# Nanobody changes against 2,3,4,5-tetrahydropyridine-2,6-dicarboxylate N-acetyltransferase

Target sequence: MKTPEIAESVFVAPDAVILGDVHIGEDCSIWFHTVIRAEDASVRIGEGTNIQDNSVVHVDKGHPVTIGNQVTVGHGAIIHGCRIGDNTLIGMGAILLNGAVIGKNCIIGAGALVTQNTIVPDNSMVIGSPASVKRQVLEREVESNCRNAEIYIKEGKDYADFFRKKQ

Starting nanobody, numbered sequentially: EVQLLESGGGEVQPGGSLRLSCAASGFPIEDYVMSWYRQAPGKQREWVSHIEDSGSIKYAESVKGRFTISRDNAKNTLYLQMSSLRAEDTAVYYCARLDDEYYSDDYVWGQGTLVTVKP

A model of the two together, with the target as the first chain:
């Protein structure tokens, strides 16, 4: 099984589980009880991305996961075999299925179910189970996504320092 | 009491123009995200355009370049100038105020105005 490649600046919570062909770029944060498993395909996570508590990132053969830069993955989300563009917010408890492609600057509503092979254009507000595009995101929503990611970059660094000092 | 009243719908030939109005009462229009939606027979209600309280404007790809959203804060009225109209633009058009920015579809709706583009 391939060993994950995790950038030095990344905060990884002590009880997070990261296994397999995983690459995590600079300034990301992986929070408590998160599971990332890449046994049969790769997981690639960009820079400044936060994967919040109790989230699952998993793959299937032929269905890798790519997550871009400054993405927020809300508490308890399930990211399964799909692609997510930069500065997108995945609401808490959302489920993204194999082959979904989510654009940049999107908001996937809390508890949304994005079904297999769904294509979500850039700047989309997506709600429901099964999910559909309801409108374009507001300019202030794109800015809010950016601020959320920046907050988690700072918090991740603070938590990484805290746990390093407790060696 | 919060109300939205659309007007300006009617029949028009392809390539024609119409201007829709939405008179708002009970709240200042400039403080809210205001939207136009439309619903063709047998179809789901579809987002057309919005204007944010900041003045930022967005359009659905199907209407970009043909429709213009605007507002007159002094008259408390939202507008949709429609040009180069096509048969597929036939729908009931609704004015809407977004009440919830927490990723829900919570809106105050007008009663709608019918636009018919006849061949």
């Amino acid at each position: 099984m391939k060993t994950p490649e995790i950038a030095e600046s990344v905060f990884v919570a002590p009880d997070a589980v990261i296994l397999g062909d995983v690459h995590i770029g600079e300034d990301c944060s992986i929070w408590f009880h998160t599971v990332i498993r890449a046994e049969d395909a790769s997981v690639r996570i960009g820079e400044g991305t936060n994967i919040q508590d109790n989230s699952v990132v998993h793959v299937d053969k032929g269905h890798p996961v790519t997550i871009g830069n400054q993405v927020t993955v809300g508490h308890g989300a399930i990211i399964h075999g799909c692609r997510i563009g930069d500065n997108t917010l995945i609401g808490m408890g959302a489920i993204l299925l194999n082959g979904a492609v989510i654009g940049k600057n999107c908001i996937i509503g809390a508890g949304a179910l994005v079904t297999q092979n769904t294509i979500v254009p850039d700047n989309s507000m997506v709600i429901g189970s099964p999910a559909s595009v309801k409108r374009q995101v507001l300019e202030r929503e794109v800015e809010s996504n950016c601020r959320n990611a920046e907050i988690y970059i700072k918090e991740g660094k603070d938590y990484a320092d805290f746990f390093r000092k407790k060696q | 009491e919060v109300q939205l009243l659309e007007s300006g719908g009617g029949e028009v030939q392809p390539g024609g123009s119409l201007r829709l109005s939405c008179a708002a009462s009970g709240f200042p229009i400039e403080d809210y995200v205001m939207s136009w939606y439309r619903q063709a027979p047998g179809k789901q209600r579809e987002w057309v355009s919005h204007i944010e309280d900041s003045g930022s404007i967005k359009y659905a790809e199907s209407v970009k370049g043909r429709f213009t959203i605007s507002r007159d804060n002094a008259k408390n009225t939202l507008y949709l100038q429609m040009s180069s109209l096509r048969a597929e633009d036939t729908a009931v058009y609704y004015c809407a105020r977004l009440d919830d920015e927490y990723y829900s579809d919570d809106y105050v709706w007008g009663q709608g105005t019918l636009v018919t583009v006849k061949p």

All structures and effects on binding are a prediction model's best guesses, not measurements.

## CDR2 and CDR3 along the target's strands and loop

Re: lysine 58 to leucine with tyrosine 59 to isoleucine, the candidate is predicted to bind far more loosely than the start. Originally, in CDR2, Lys58 grazes target Gln136 and Val137, and Tyr59 makes a backbone hydrogen bond to Gln136. The candidate has no reliable pose, and neither change can be blamed alone.

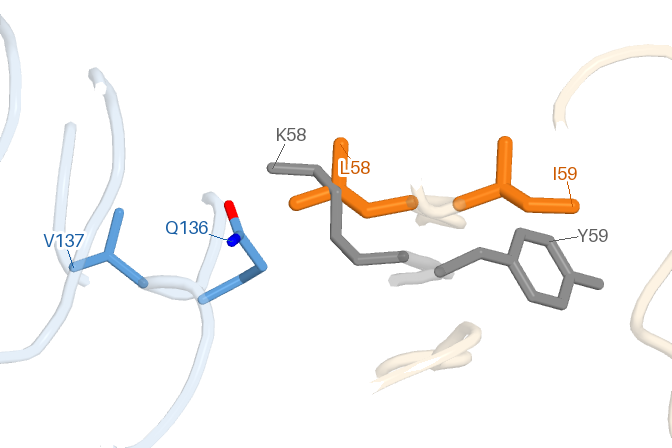
Lysine 58 to leucine and tyrosine 59 to isoleucine by target Gln136 and Val137, with old side chains gray, new ones orange and target residues blue. Here and below, any dashes link polar atoms that lie close in one sampled model; the text goes by what most predictions agree on, which may be fewer bonds.

In the model, glutamate 52 to aspartate renders the binder less sticky than the incumbent, the best design so far. Binder Glu52 rests against target Leu138 and Glu139 and hydrogen bonds to the latter's backbone, despite their like charges. Aspartate only brushes both, probably because it is one carbon shorter.

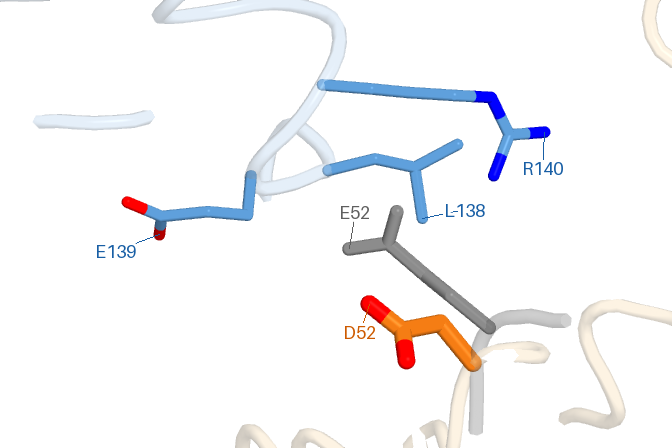
Glutamate 52 to aspartate by target Leu138, Glu139 and Arg140.

Relative to the incumbent, leucine 98 to aspartate with tyrosine 103 to phenylalanine greatly weakens the predicted association. In the incumbent's CDR3, Leu98 skims target Arg135 and Leu138, while Tyr103 lies against target Ile107 and Met125. No dependable pose emerges; the new charge, the missing hydroxyl or both may be responsible.

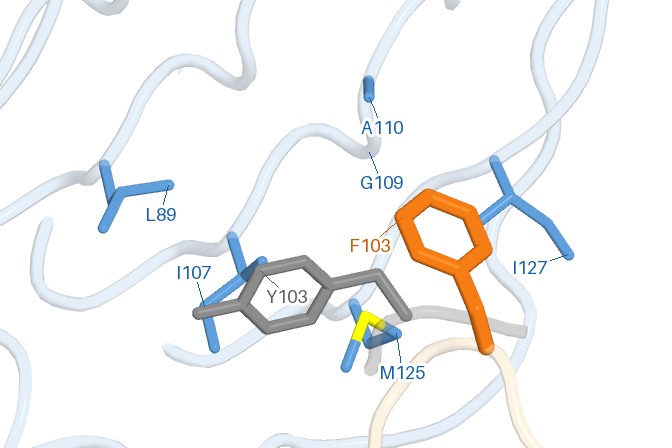
Tyrosine 103 to phenylalanine by target Ile107 and Met125.

Following glutamate 52 to phenylalanine, the complex is expected to be far less stable. The binder cannot be placed with confidence. Phenylalanine's ring cannot hydrogen bond to target Glu139, which, with the aspartate result, suggests this position needs both reach and polarity.

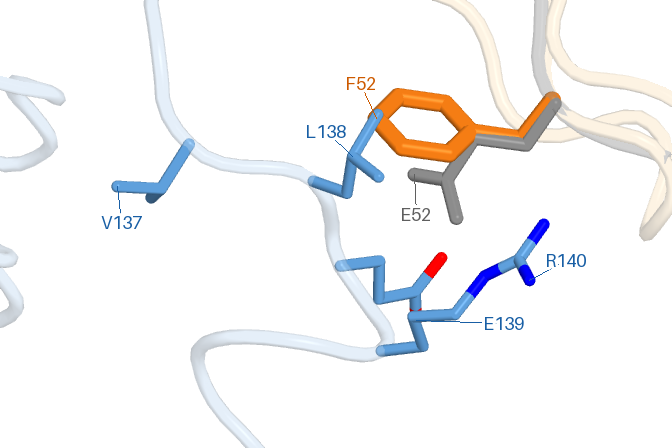
Glutamate 52 to phenylalanine, overlaid on the earlier pose, by target Leu138 and Glu139.

Modeled next is serine 104 to tyrosine with aspartate 105 to glutamate, and it appears to impair binding severely. Binder Ser104 grazes target Ile127, and Asp105 sits against it. Added bulk may crowd that strand, but the candidate's placement is too uncertain to tell.

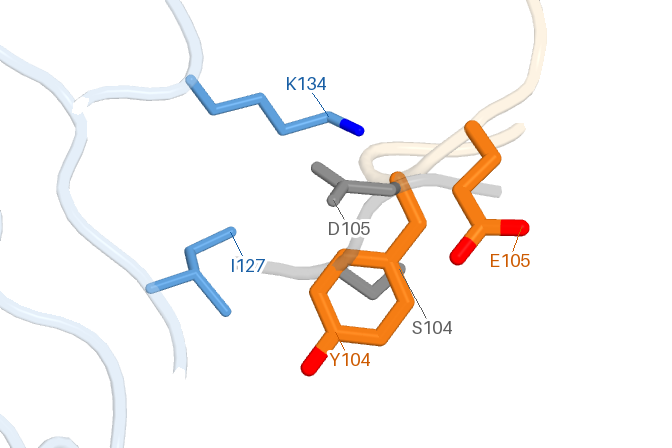
Serine 104 to tyrosine and aspartate 105 to glutamate by target Ile127 and Lys134.

## Around target Leu138

The modeled complex suggests that valine 33 to glycine greatly loosens binding. Val33, in CDR1, nestles against Leu138 in the target's loop. Glycine yields no trustworthy pose, plausibly because it removes that hydrophobic contact and frees the backbone.

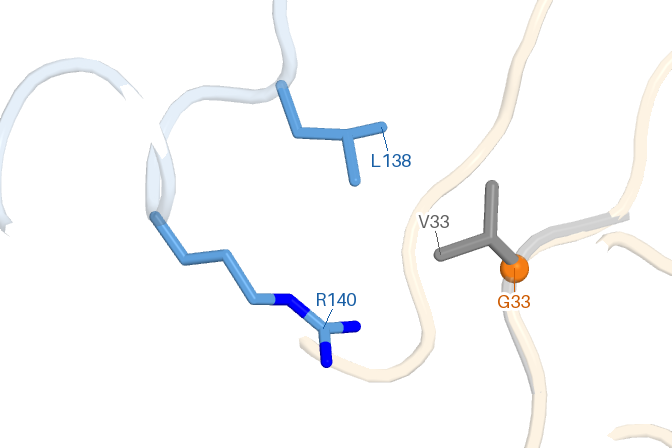
Valine 33 to glycine, overlaid on the earlier pose, by target Leu138 and Arg140.

With histidine 50 to tryptophan, the candidate is predicted to bind far more loosely. His50, in CDR2, also leans on target Leu138. The larger ring may not fit, though no credible pose is available to confirm this. The start remains the incumbent.

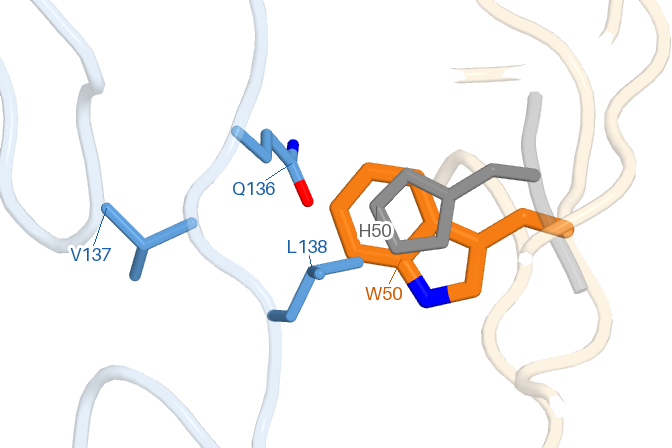
Histidine 50 to tryptophan by target Gln136, Val137 and Leu138.

## The target's strands and neighboring helix

Aspartate 105 to leucine renders the modeled binder stickier toward the target. Where aspartate meets just target Ile127, leucine also reaches Met125, Lys134 and Arg135. These nonpolar side chains and long aliphatic stems probably suit a hydrocarbon better than a carboxylate, which is costly to strip of water. Elsewhere, binder His50 gains contact with target Gln136, while target Arg140 gains a salt bridge from binder Asp100 and packing from Tyr102. This candidate becomes the incumbent.

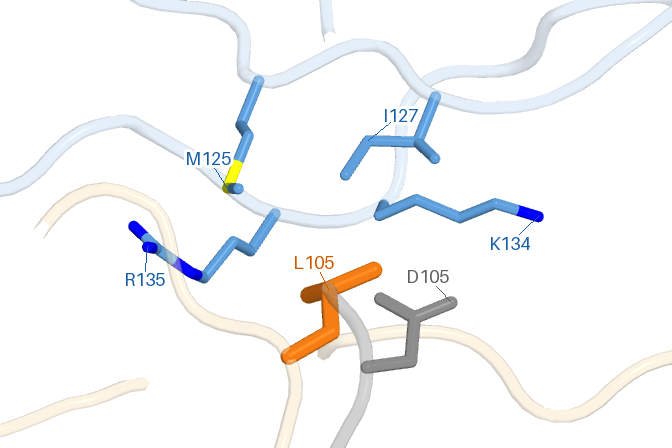
Aspartate 105 to leucine by target Met125, Ile127, Lys134 and Arg135.

Relative to that incumbent, lysine 58 to alanine with aspartate 100 to serine strengthens the predicted association. Binder position 58 now only brushes target Gln136, position 100 gives up its salt bridge to target Arg140, and binder Tyr59 loses its backbone hydrogen bond. These losses do not explain the gain. Both changes carry forward.

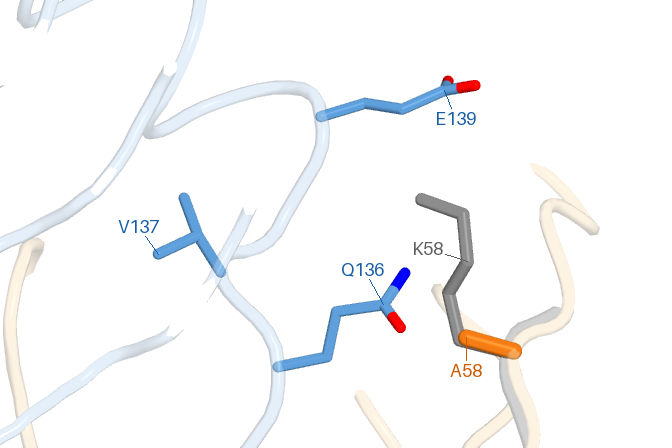
Lysine 58 to alanine by target Gln136, Val137 and Glu139.

Following tyrosine 102 to phenylalanine and tyrosine 103 to glycine, the computed complex is less stable. Binder position 102 trades target Arg140 for Ile107 while keeping Glu141 and Ser144. Binder Gly103 retains a backbone hydrogen bond to target Glu141, but loses tyrosine's packing and its hydrogen bonds to Ser144, Asn145 and Asn148 on the target helix. That loss is a plausible cause, though not an isolated one.

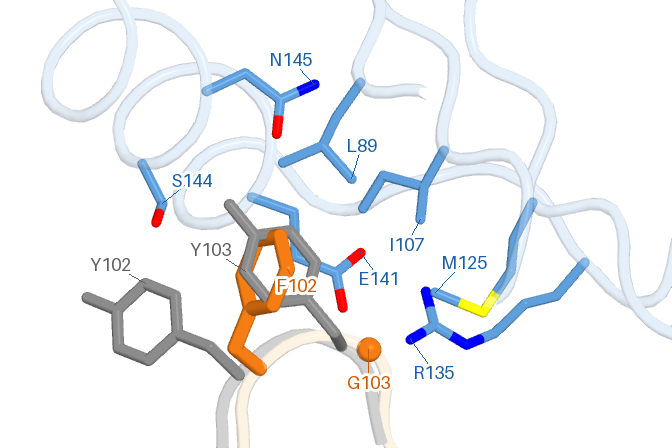
Tyrosine 102 to phenylalanine and tyrosine 103 to glycine by target Ile107, Glu141, Ser144 and Asn145.

## Around target Glu139 and Arg140

Modeled here is serine 56 to lysine with aspartate 99 to glutamate, and it appears to enhance binding. In CDR2, Lys56 gives up serine's hydrogen bond to target Glu139 but still lies against it, where a positive charge may help. In CDR3, Asp99 grazes target Arg140, whereas Glu99 makes no lasting contact. Neither earns sole credit, and both join the incumbent.

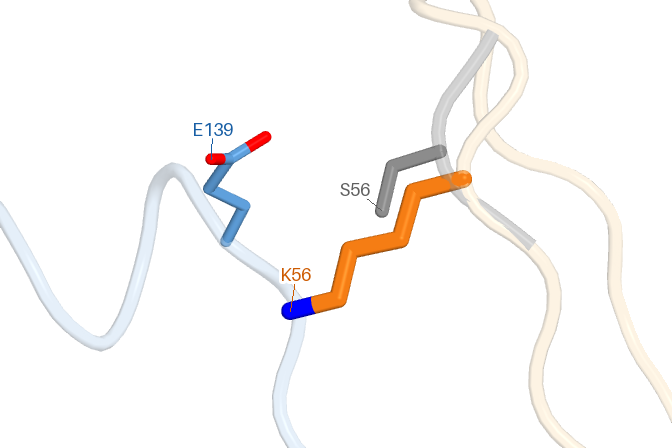
Serine 56 to lysine by target Glu139.

The modeled complex suggests that glutamate 101 to proline leaves binding about the same. Binder Glu101 skims target Leu138 and Arg140; proline settles against Arg140 without evident benefit. The incumbent stays.

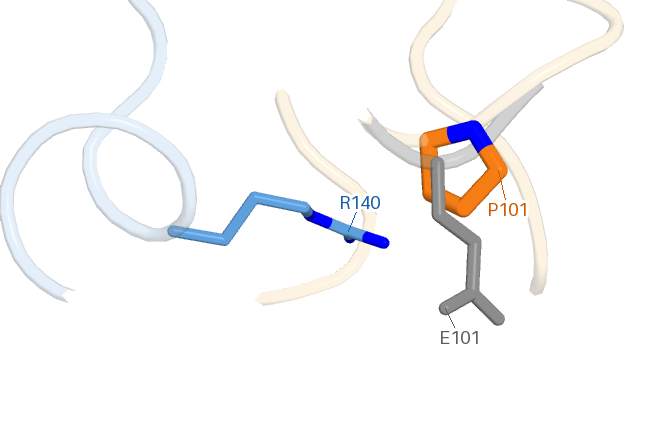
Glutamate 101 to proline by target Arg140.

## CDR3 and CDR2 from target Arg135 to the helix

Re: tyrosine 103 to glycine with tyrosine 107 to aspartate, the candidate is predicted to bind far more loosely. The pose shifts, and binder position 103 exchanges its helix contacts for a bond between its backbone and that of target Ala110. Binder Asp107 forms a salt bridge with target Arg135, which tyrosine only brushes. Binder Val33 and Leu98 gain packing, but framework Trp47 leaves target Arg135 and Gln136, and binder His50 also leaves Gln136. The new contacts apparently cannot replace the old.

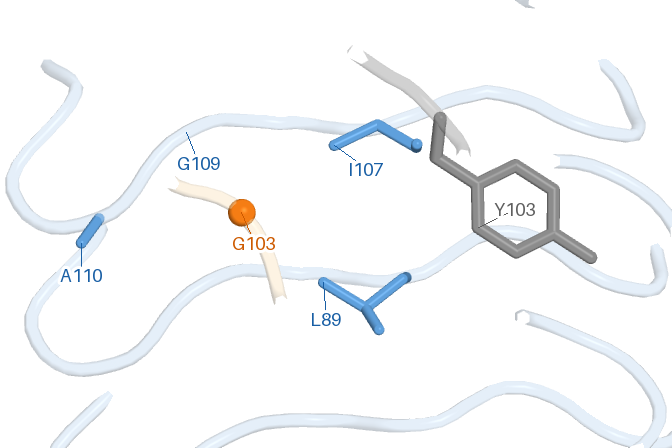
Tyrosine 103 to glycine by target Ile107 and Ala110, with the old binder overlaid on the new pose.

Leucine 98 to phenylalanine with serine 104 to glutamate renders the modeled binder much less sticky. Like leucine, Phe98 hardly engages the target, and Glu104 loses serine's backbone hydrogen bond to target Arg135. Binder Tyr102 and Tyr103 also shed contacts, suggesting that the larger side chains unseat CDR3.

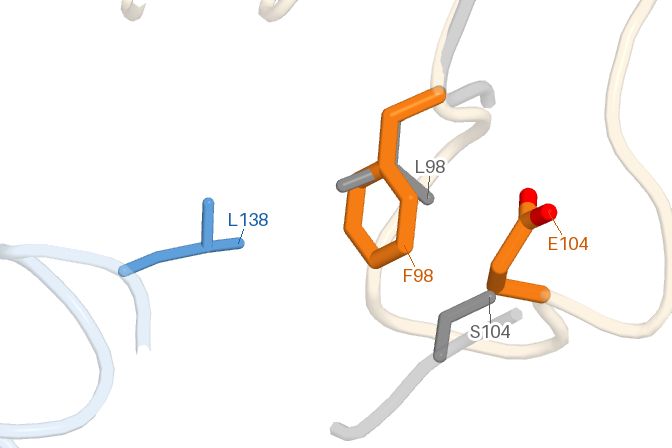
Leucine 98 to phenylalanine and serine 104 to glutamate by target Leu138, with the old binder overlaid on the new pose.

Relative to the incumbent, tyrosine 59 to methionine with tyrosine 102 to glutamate hardly alters the predicted association. Binder Met59 lacks the backbone bond to target Gln136, and Glu102 replaces helix packing with a hydrogen bond to target Ser144. Binder Tyr103 and Leu105 also lose some contacts, so the even outcome is unexplained. Neither change is kept.

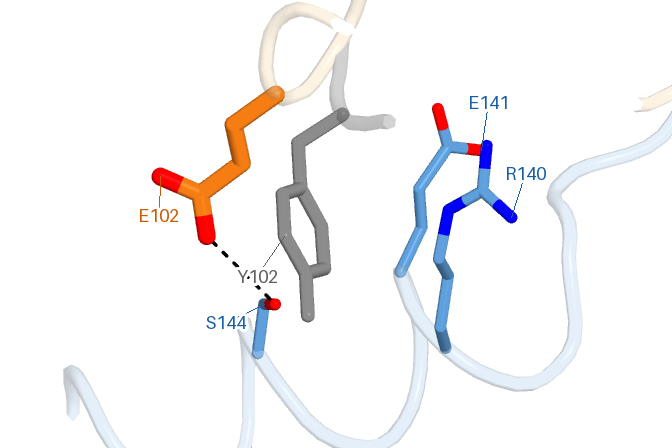
Tyrosine 102 to glutamate by target Arg140, Glu141 and Ser144.

Following aspartate 53 to tyrosine and tyrosine 102 to histidine, the computed complex is far less stable. Position 53, in CDR2, loses its salt bridge to target Arg140, binder His102 merely grazes the helix, and Leu105 leaves target Met125. Since the previous candidate tolerates replacing Tyr102, the salt bridge is a reasonable but unproven suspect.

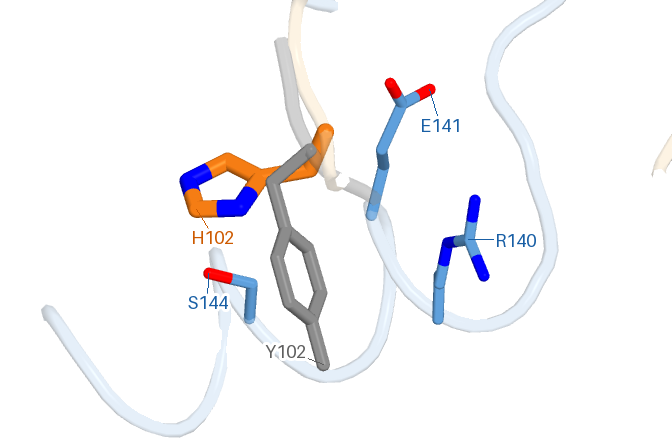
Tyrosine 102 to histidine by target Arg140, Glu141 and Ser144.

Modeled in this case is tyrosine 103 to histidine with serine 104 to isoleucine, and it appears to impair binding. Binder Ile104 keeps the backbone bond to target Arg135 and adds packing against target Met125 and Ile127. However, binder His103 holds no steady contact, and Tyr102 and Leu105 lose some packing, which seems to outweigh the addition.

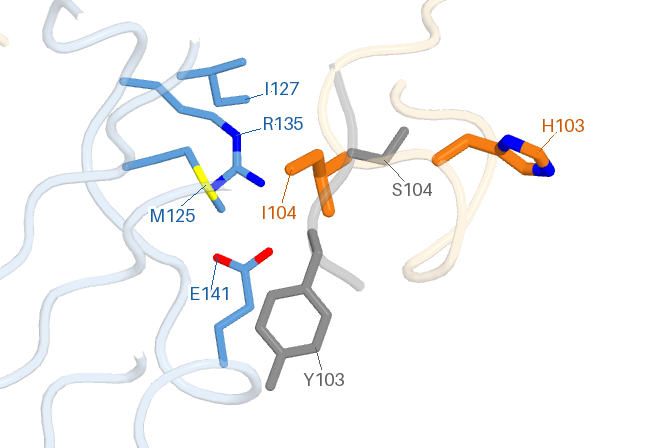
Tyrosine 103 to histidine and serine 104 to isoleucine by target Met125, Ile127, Arg135 and Glu141, with the old binder overlaid on the new pose.

## The whole interface

The best design carries Lys56, Ala58, Glu99, Ser100 and Leu105, and is predicted to bind far better than the start. In its confidently modeled interface, target Gln136 again has packing from binder position 58 and a backbone hydrogen bond from Tyr59.

Final sequence: EVQLLESGGGEVQPGGSLRLSCAASGFPIEDYVMSWYRQAPGKQREWVSHIEDSGKIAYAESVKGRFTISRDNAKNTLYLQMSSLRAEDTAVYYCARLESEYYSLDYVWGQGTLVTVKP

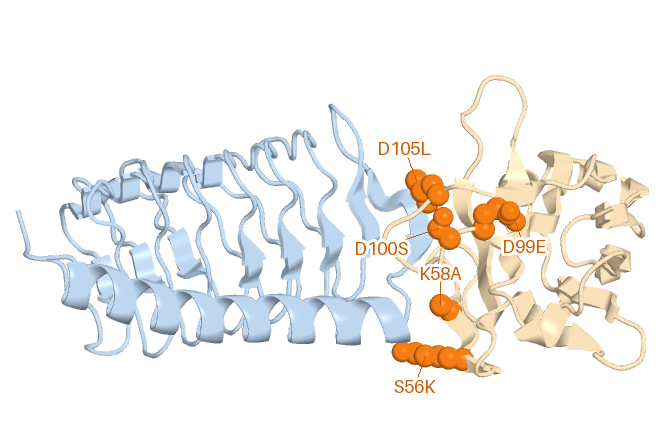
The final complex, with the target pale blue, the binder pale orange and changed side chains as orange spheres.

The predictions favor a hydrophobic leucine at binder position 105, against the target's strands; this is the only gain traced to a single change. They favor keeping binder Val33 and His50 around target Leu138, and a long, polar Glu52 reaching the backbone of target Glu139. Paired changes suggest, less firmly, an acidic residue at 53 for target Arg140, tyrosine at 103 to span strand and helix, a small residue at 104, and lysine at 56 beside target Glu139. Binder Trp47 lies against target Arg135 and Gln136 but is untested, while positions 101 and 102 show some tolerance.

The predictions disfavor stripping the side chain from binder position 33, enlarging 50, and shortening 52 or making it aromatic. Every candidate that replaces binder Tyr103 is also predicted to bind worse, though always with a second change alongside.